# Side-chain swaps in a minibinder against a Bacteroides ovatus helix-turn-helix transcriptional regulator

Target sequence: MVIDKIKEICEKRNLTITELGRRVGLKKSSIYSVINNGNPTVETLEKIAKALDVKVKDFFEEDKEVFTCPHCGQPICDKDFFRK

Starting binder sequence: SKREIYREFRDIIGILMDDFARVLRRRDEREIRRFLEDIIDVFVEFAEDNGLDPAKYVRKLRDALTDILRSPGISPEAVRSALERVMAELIADA

The two are predicted to dock like this:
Amino acid sequence: MVIDKIKEICEKRNLTITELGRRVGLKKSSIYSVINNGNPTVETLEKIAKALDVKVKDFFEEDKEVFTCPHCGQPICDKDFFRK
Amino acid sequence: SKREIYREFRDIIGILMDDFARVLRRRDEREIRRFLEDIIDVFVEFAEDNGLDPAKYVRKLRDALTDILRSPGISPEAVRSALERVMAELIADA
């Protein structure tokens, strides 16, 4: 859940988990263990959010949904609808 | 237990190999070599975190990874197999 979102953000930014650990200040073994076990502390989540330049709440946001309007074929993006 | 240590290592290797596959797709040799060093660091740190002494096995792992890097088409499966083999030997020797 939260871990899946963290991995998704890293993937989109071309960051390895090892680089995330470096930015957070965790050993490489430790950051992989956090990802494997799925139970980050709040402190760890805050450090990860800072390292990724996002807010902790961003790990809980729903993914953007894109619809194609059946009448005009134009994408309907709901990102602006779900503003922070 | 030794069995639980090895199981956790295999789980971590799975995540590590997912990262490696993405690194390989970028086709940047410097980045690939840097990630192989990160792989060695994960091996060392994991062993030490579990009270094991990896010192005798670091050169063996490095040599295996260097051989894989020289092969045409770097194989994540070969890297995973090398990691599993060397960790199993370390645990058995402990």
């Amino acid at each position: 859940m939260v871990i899946d979102k963290i991995k998704e953000i890293c993937e989109k930014r071309n960051l390895t988990i090892t680089e995330l650990g470096r930015r957070v200040g965790l050993k490489k073994s430790s950051i992989y263990s956090v990802i494997n076990n799925g139970n980050p502390t709040v402190e760890t989540l805050e450090k990860i959010a800072k390292a990724l330049d996002v807010k902790v709440k961003d790990f809980f946001e729903e993914d953007k949904e894109v619809f194609t309007c059946p009448h005009c074929g134009q994408p309907i993006c709901d990102k602006d609808f779900f503003r922070k | 237990s030794k069995r639980e240590i090895y199981r956790e290592f295999r789980d971590i290797i799975g995540i590590l190999m997912d990262d490696f596959a993405r690194v390989l797709r970028r086709r940047d040799e410097r980045e690939i070599r840097r990630f192989l060093e990160d792989i060695i660091d994960v091996f060392v740190e994991f062993a030490e975190d579990n009270g094991l002494d990896p010192a005798k096995y670091v050169r063996k792992l490095r040599d295996a990874l260097t051989d894989i890097l020289r092969s045409p088409g770097i194989s994540p499966e070969a890297v995973r197999s090398a990691l599993e083999r060397v960790m199993a030997e370390l645990i058995a020797d402990a």

The site on the regulator was largely helical, and the 94-residue binder met it with its first two helices. On helix 1, binder I12, I15 and L16 gathered around target Y32, while binder D19 hydrogen-bonded to that tyrosine and to the backbone of target I17. Helix 2 presented the acidic residues D38, D41, E45 and D49 to a target surface that included R22, K27, K28 and S29.

All structures and binding effects described here were predicted by computation, and none was measured. Each mutant was compared with the parent, meaning the best design up to that point, and a swap was carried forward only where stated.

## R34L

R34L scored level with the parent, which was the starting design. On binder helix 2, R34 had sat near the likewise positive target R22, whereas leucine made no lasting contact. Removing this potential repulsion brought no evident benefit.

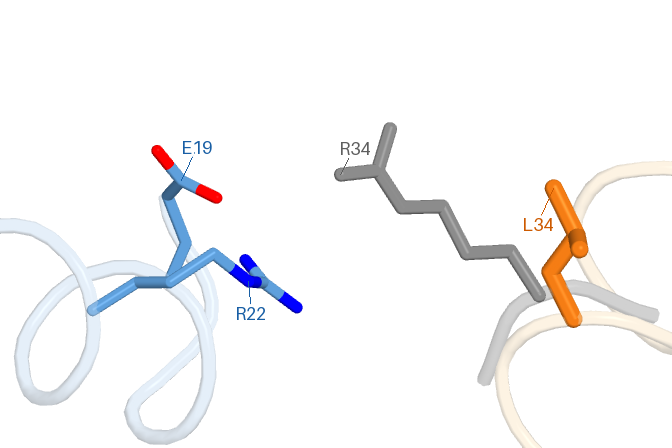
R34L with target E19 and R22; in close-ups, the old side chain is gray, the new one orange and target residues blue. Only one of the repeated predictions is pictured each time, with dashes for its possible hydrogen bonds; the description keeps to bonds found in a majority of the models.

## L16F

The L16F mutant was predicted to bind worse. Both side chains reached target Y32 from helix 1, but in the mutant, binder D19 lost its hydrogen bond to Y32 and its packing against target I17. The bond from binder D38 to target T18 also disappeared. The larger ring may have disturbed the fit around the tyrosine.

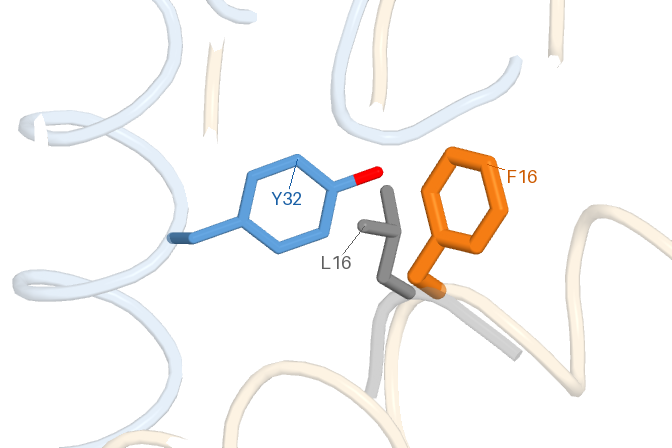
L16F beside target Y32.

## E45Q

E45Q left the modelled interaction about as strong as before. Like glutamate, glutamine at this helix 2 position lay against target K27 and hydrogen-bonded to the backbone of target K28 and S29, suggesting that the charge was dispensable. Binder D38 lost its polar links to target T18 and R22 without evident net cost.

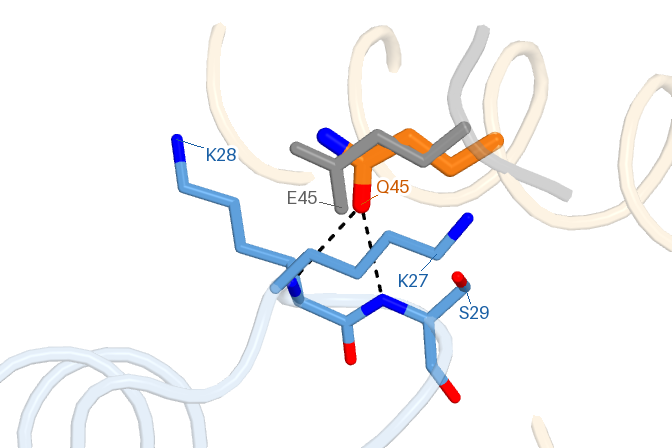
E45Q with target K27, K28 and S29.

## A94N

The calculation was indifferent to A94N. This position lay in a loop at the binder's C-terminus, where neither alanine nor asparagine engaged the target consistently.

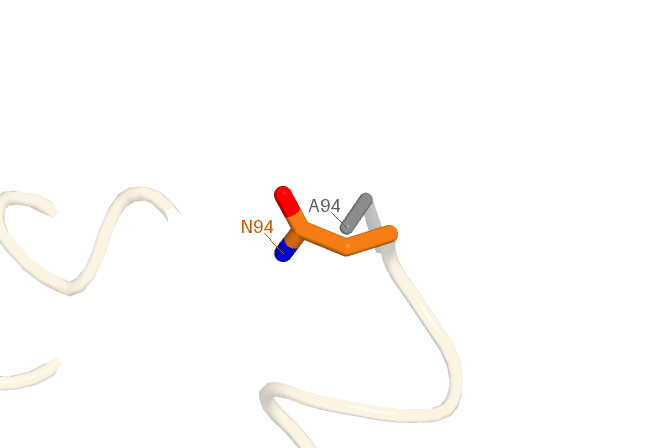
A94N, with no target residue near enough to draw.

## D41L

D41L gave a poorer predicted binder. Leucine on helix 2 still rested against target K28 but could not reproduce the aspartate's salt bridge. Nonpolar contact with the lysine was apparently no substitute for pairing with its charge.

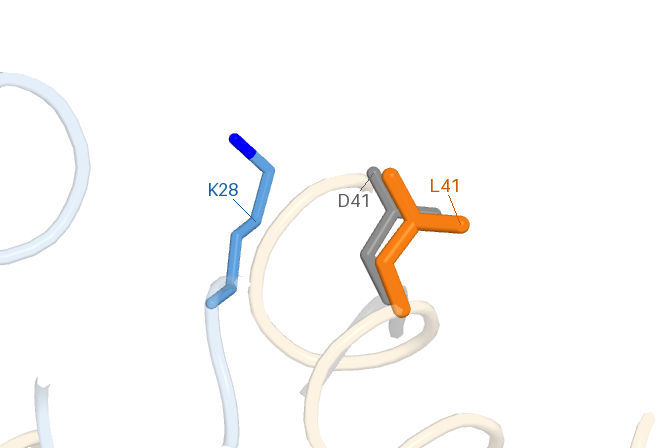
D41L beside target K28.

## F46L

Predicted binding was essentially unchanged by F46L. On helix 2, phenylalanine had only grazed target S29. In the mutant, both L46 and binder E45 settled against that serine, but the closer contact brought no advantage.

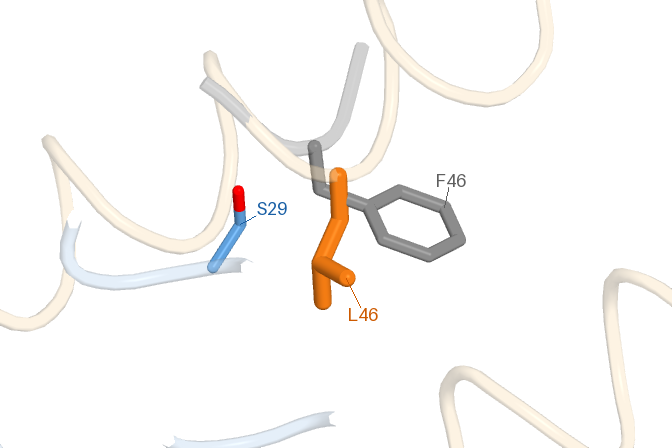
F46L beside target S29.

## V42S

V42S scored below the parent. The helix 2 valine had fitted against target K28 and Y32, which serine hardly reached. Binder F35 also lost contact with target T16, and a hydrogen bond from binder D38 to target T18 gave way to one from binder D19 to the T18 backbone. A small polar side chain probably covered the lysine stem and tyrosine ring too poorly.

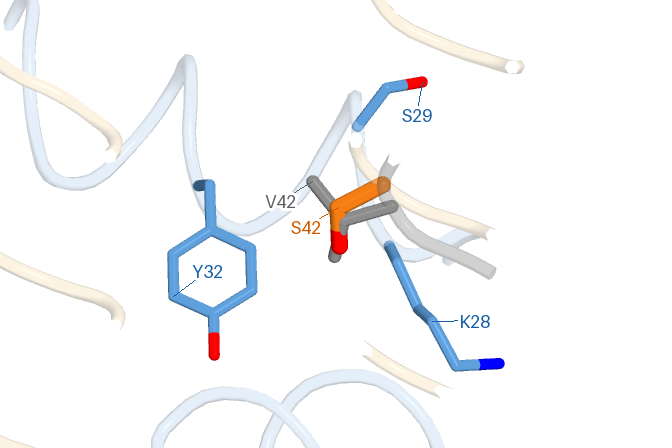
V42S with target K28, S29 and Y32.

## R22M

With R22M, the modelled interaction became stronger. Arginine on binder helix 1 had leaned on target E11, whereas methionine lay along the target loop of N14, L15 and T16. Binder R26 gained a salt bridge to target E19, although binder D38 lost its hydrogen bond to target T18. A flexible, nonpolar chain seemed to suit this loop, and the mutant became the parent.

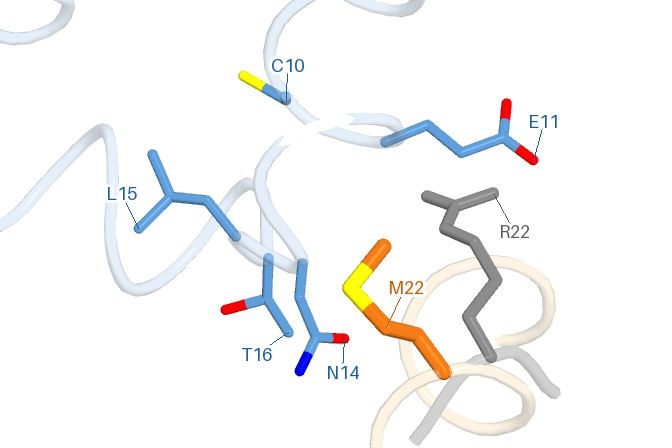
R22M with target C10, E11, N14, L15 and T16.

## D11G

D11G was favored by the calculation over the R22M parent. Neither residue at this helix 1 position did more than brush target N36. Nearby, however, binder E8 gained a backbone hydrogen bond with N36, and binder I15 reached target I17. Although glycine usually destabilizes helices, removing the side chain may have allowed a closer approach. The swap was kept, making D11G/R22M the parent.

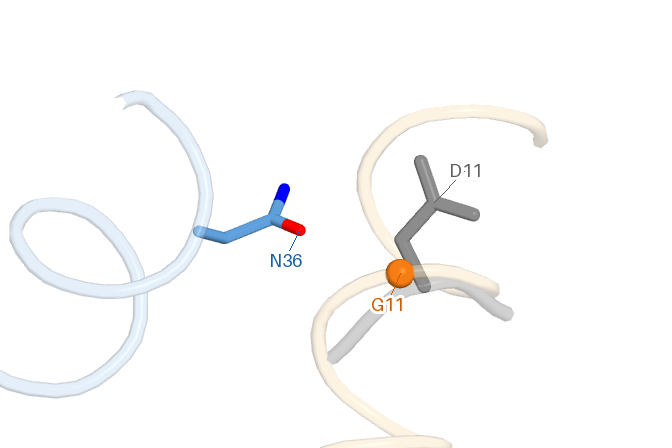
D11G beside target N36.

## E45V

E45V was predicted to bind far worse. Glutamate had contacted target K27 and hydrogen-bonded to the K28 and S29 backbone and the S29 side chain, while valine merely sat against S29. Binder D49 also lost its links to K27 and S29, and binder E8 its bond to target N37. The penalty probably reflected valine's inability to sustain the polar network around target S29.

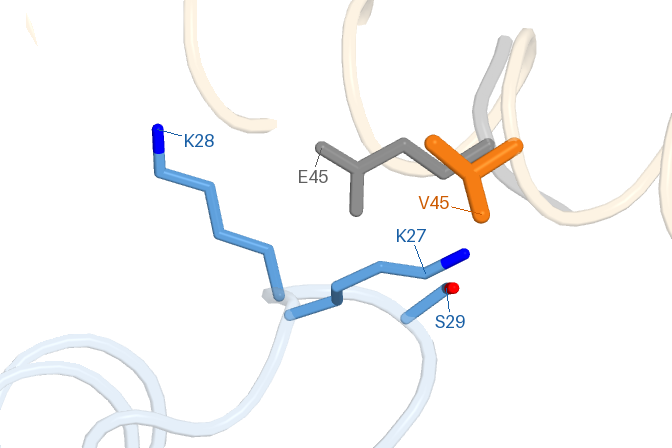
E45V with target K27, K28 and S29.

## R26S

The R26S mutant scored about the same as the parent. Serine on helix 1 gave up the arginine's hydrogen bond to the target N14 backbone and its salt bridge to target E19, and binder I15 withdrew from target I17. These contacts apparently contributed little on balance.

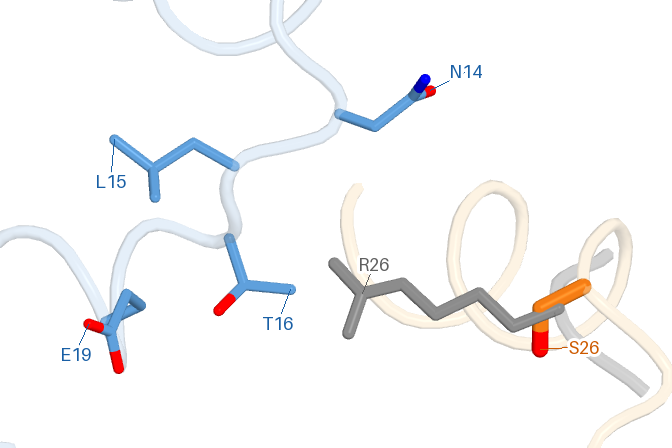
R26S with target N14, L15, T16 and E19.

## D38K

D38K was strongly disfavored by the calculation. Lysine on helix 2 still touched target T18 but lost the packing and salt bridge with target K28. Farther away, binder E8 and I12 lost contacts at target N36 and N37, and new hydrogen bonds from binder D19 to T18 did not compensate. A positive charge facing this basic surface was the likely cause.

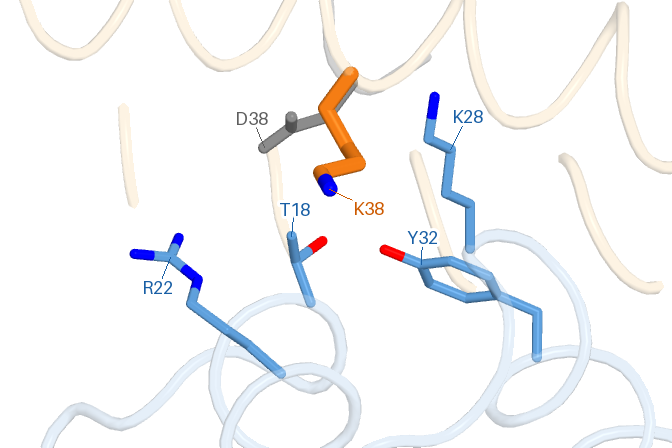
D38K with target T18, R22, K28 and Y32.

## E45H

The modelled interaction became much weaker with E45H. Histidine only skimmed target K27 and S29 and formed none of the glutamate's hydrogen bonds, while binder D41 lost its packing against target K28. Polarity alone seemed insufficient, perhaps because the ring could not place an acceptor where the target backbone needed one.

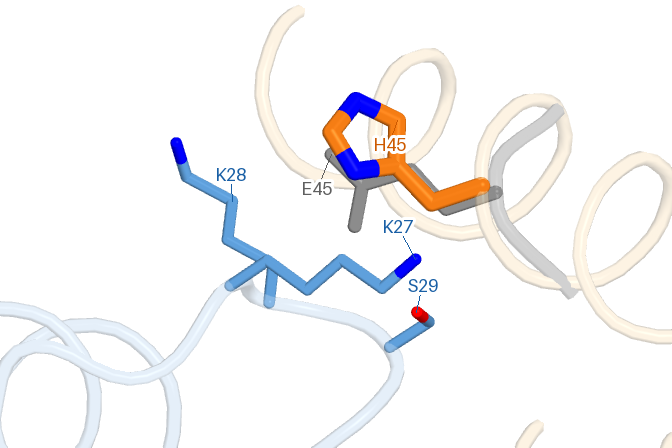
E45H with target K27, K28 and S29.

## F46W

F46W made no appreciable difference to predicted binding. Tryptophan, like phenylalanine, had only glancing contact with target S29. Together with F46L, this suggested that the position tolerated hydrophobic side chains of quite different sizes.

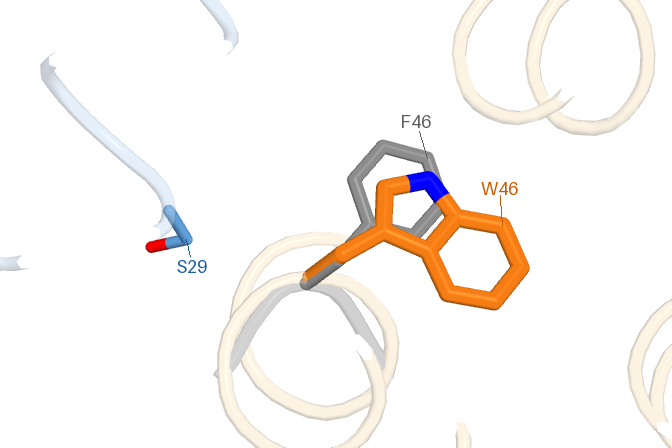
F46W beside target S29.

## R26L

R26L was neither favored nor disfavored by the calculation. The arginine's links to target N14 and E19 disappeared, and leucine found no stable partner. As with serine, the result implied that these polar contacts were optional.

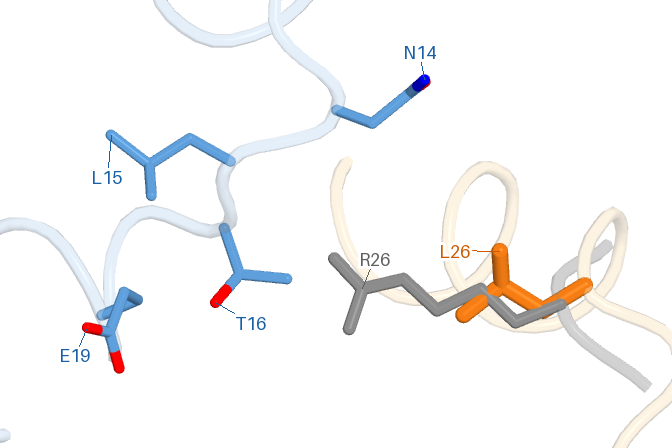
R26L with target N14, L15, T16 and E19.

## E8Q

The E8Q mutant scored on a par with the parent. Glutamine on helix 1 retained the backbone hydrogen bond with target N36 but lost the bond to target N37. Neither that lost bond nor the negative charge appeared necessary.

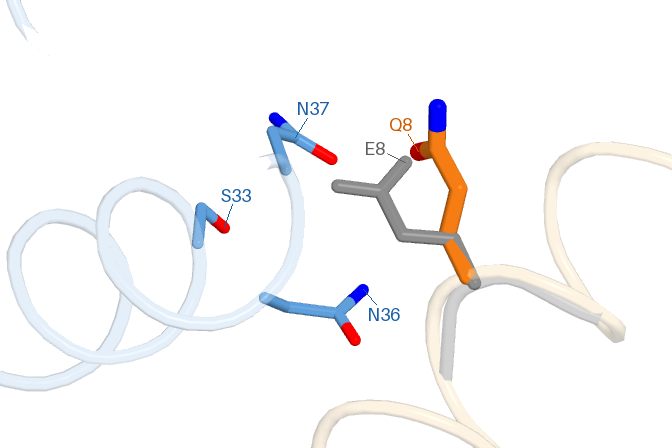
E8Q with target S33, N36 and N37.

## E45K

E45K produced a much poorer predicted binder. Lysine lay against target K27 and S29 without the glutamate's hydrogen bonds and brought a positive charge close to K27, which lost its salt bridge with binder D49. Repulsion may have contributed, but missing hydrogen bonds were the feature shared with E45V and E45H.

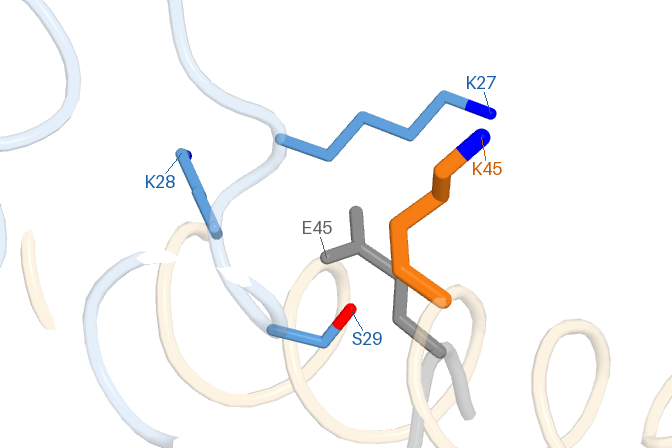
E45K with target K27, K28 and S29.

## R34V

Predicted binding held steady with R34V. In this parent, binder R34 had no persistent contact with the target, and valine made none either, consistent with a peripheral position.

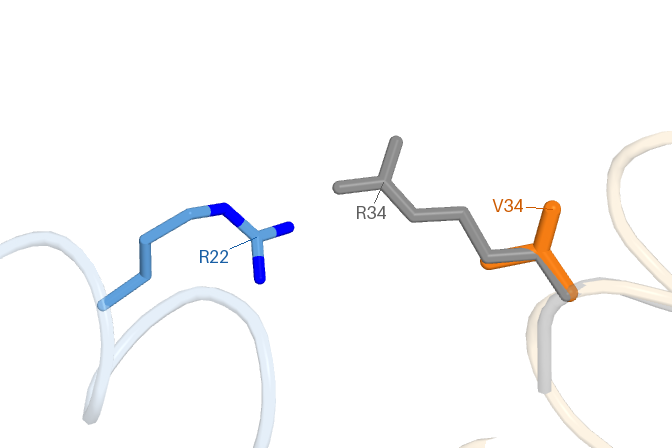
R34V beside target R22.

## M22N

M22N was predicted to bind worse. Asparagine abandoned the methionine's contacts with target N14, L15 and T16 and only just reached target E11. Among the accompanying shifts, binder D18 gained a salt bridge to target K7, while binder R26 lost its bridge to target E19. The shorter, polar side chain probably could not cover the target loop as methionine had.

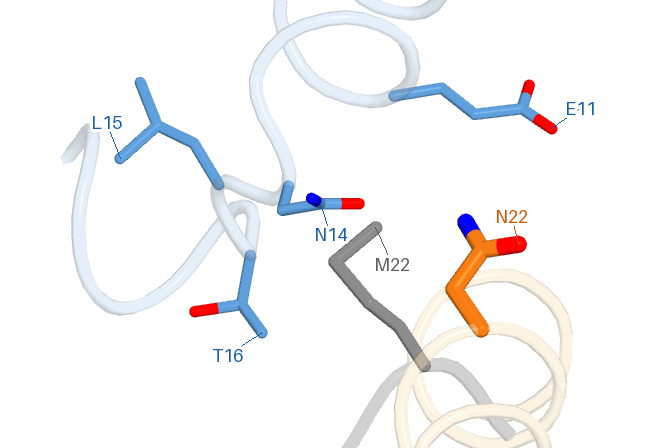
M22N with target E11, N14, L15 and T16.

## The final design and the target's preferences

The best design was D11G/R22M, which was predicted to bind far better than the starting binder and had a confidently modelled interface.

Final binder sequence: SKREIYREFRGIIGILMDDFAMVLRRRDEREIRRFLEDIIDVFVEFAEDNGLDPAKYVRKLRDALTDILRSPGISPEAVRSALERVMAELIADA

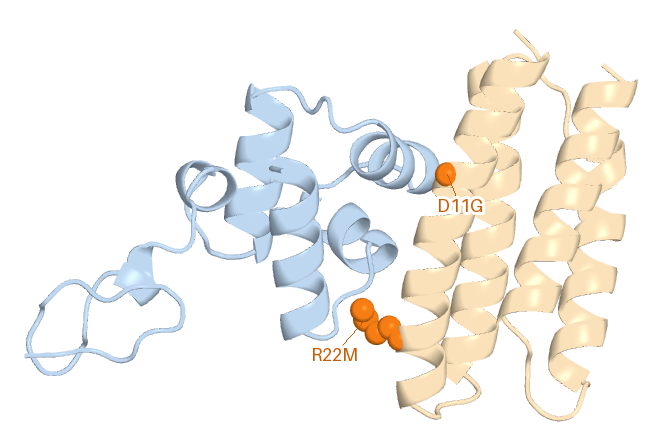
The final complex, with the target pale blue, the binder pale orange and the swapped positions G11 and M22 as orange spheres.

On binder helix 1, the predictions favored methionine over arginine or asparagine at position 22, facing the target N14–T16 loop, and glycine over aspartate at position 11, near target N36. Around target Y32 they favored moderately sized aliphatic side chains, with leucine preferred to phenylalanine at binder position 16 and, on helix 2, valine to serine at 42. Binder I12, I15 and D19 also lined this patch but were never varied.

Opposite target K27, K28 and S29, the predictions favored acidic residues at binder positions 38 and 41, paired with K28, and glutamate or glutamine at 45, able to hydrogen-bond to the target backbone. Binder D49 joined this network, though it too went untested. Binder positions 8, 26, 34, 46 and 94 tolerated the swaps tried. The changes most strongly disfavored, and so most worth avoiding, were a positive charge at position 38 and side chains at 45 that gave up the backbone hydrogen bonds.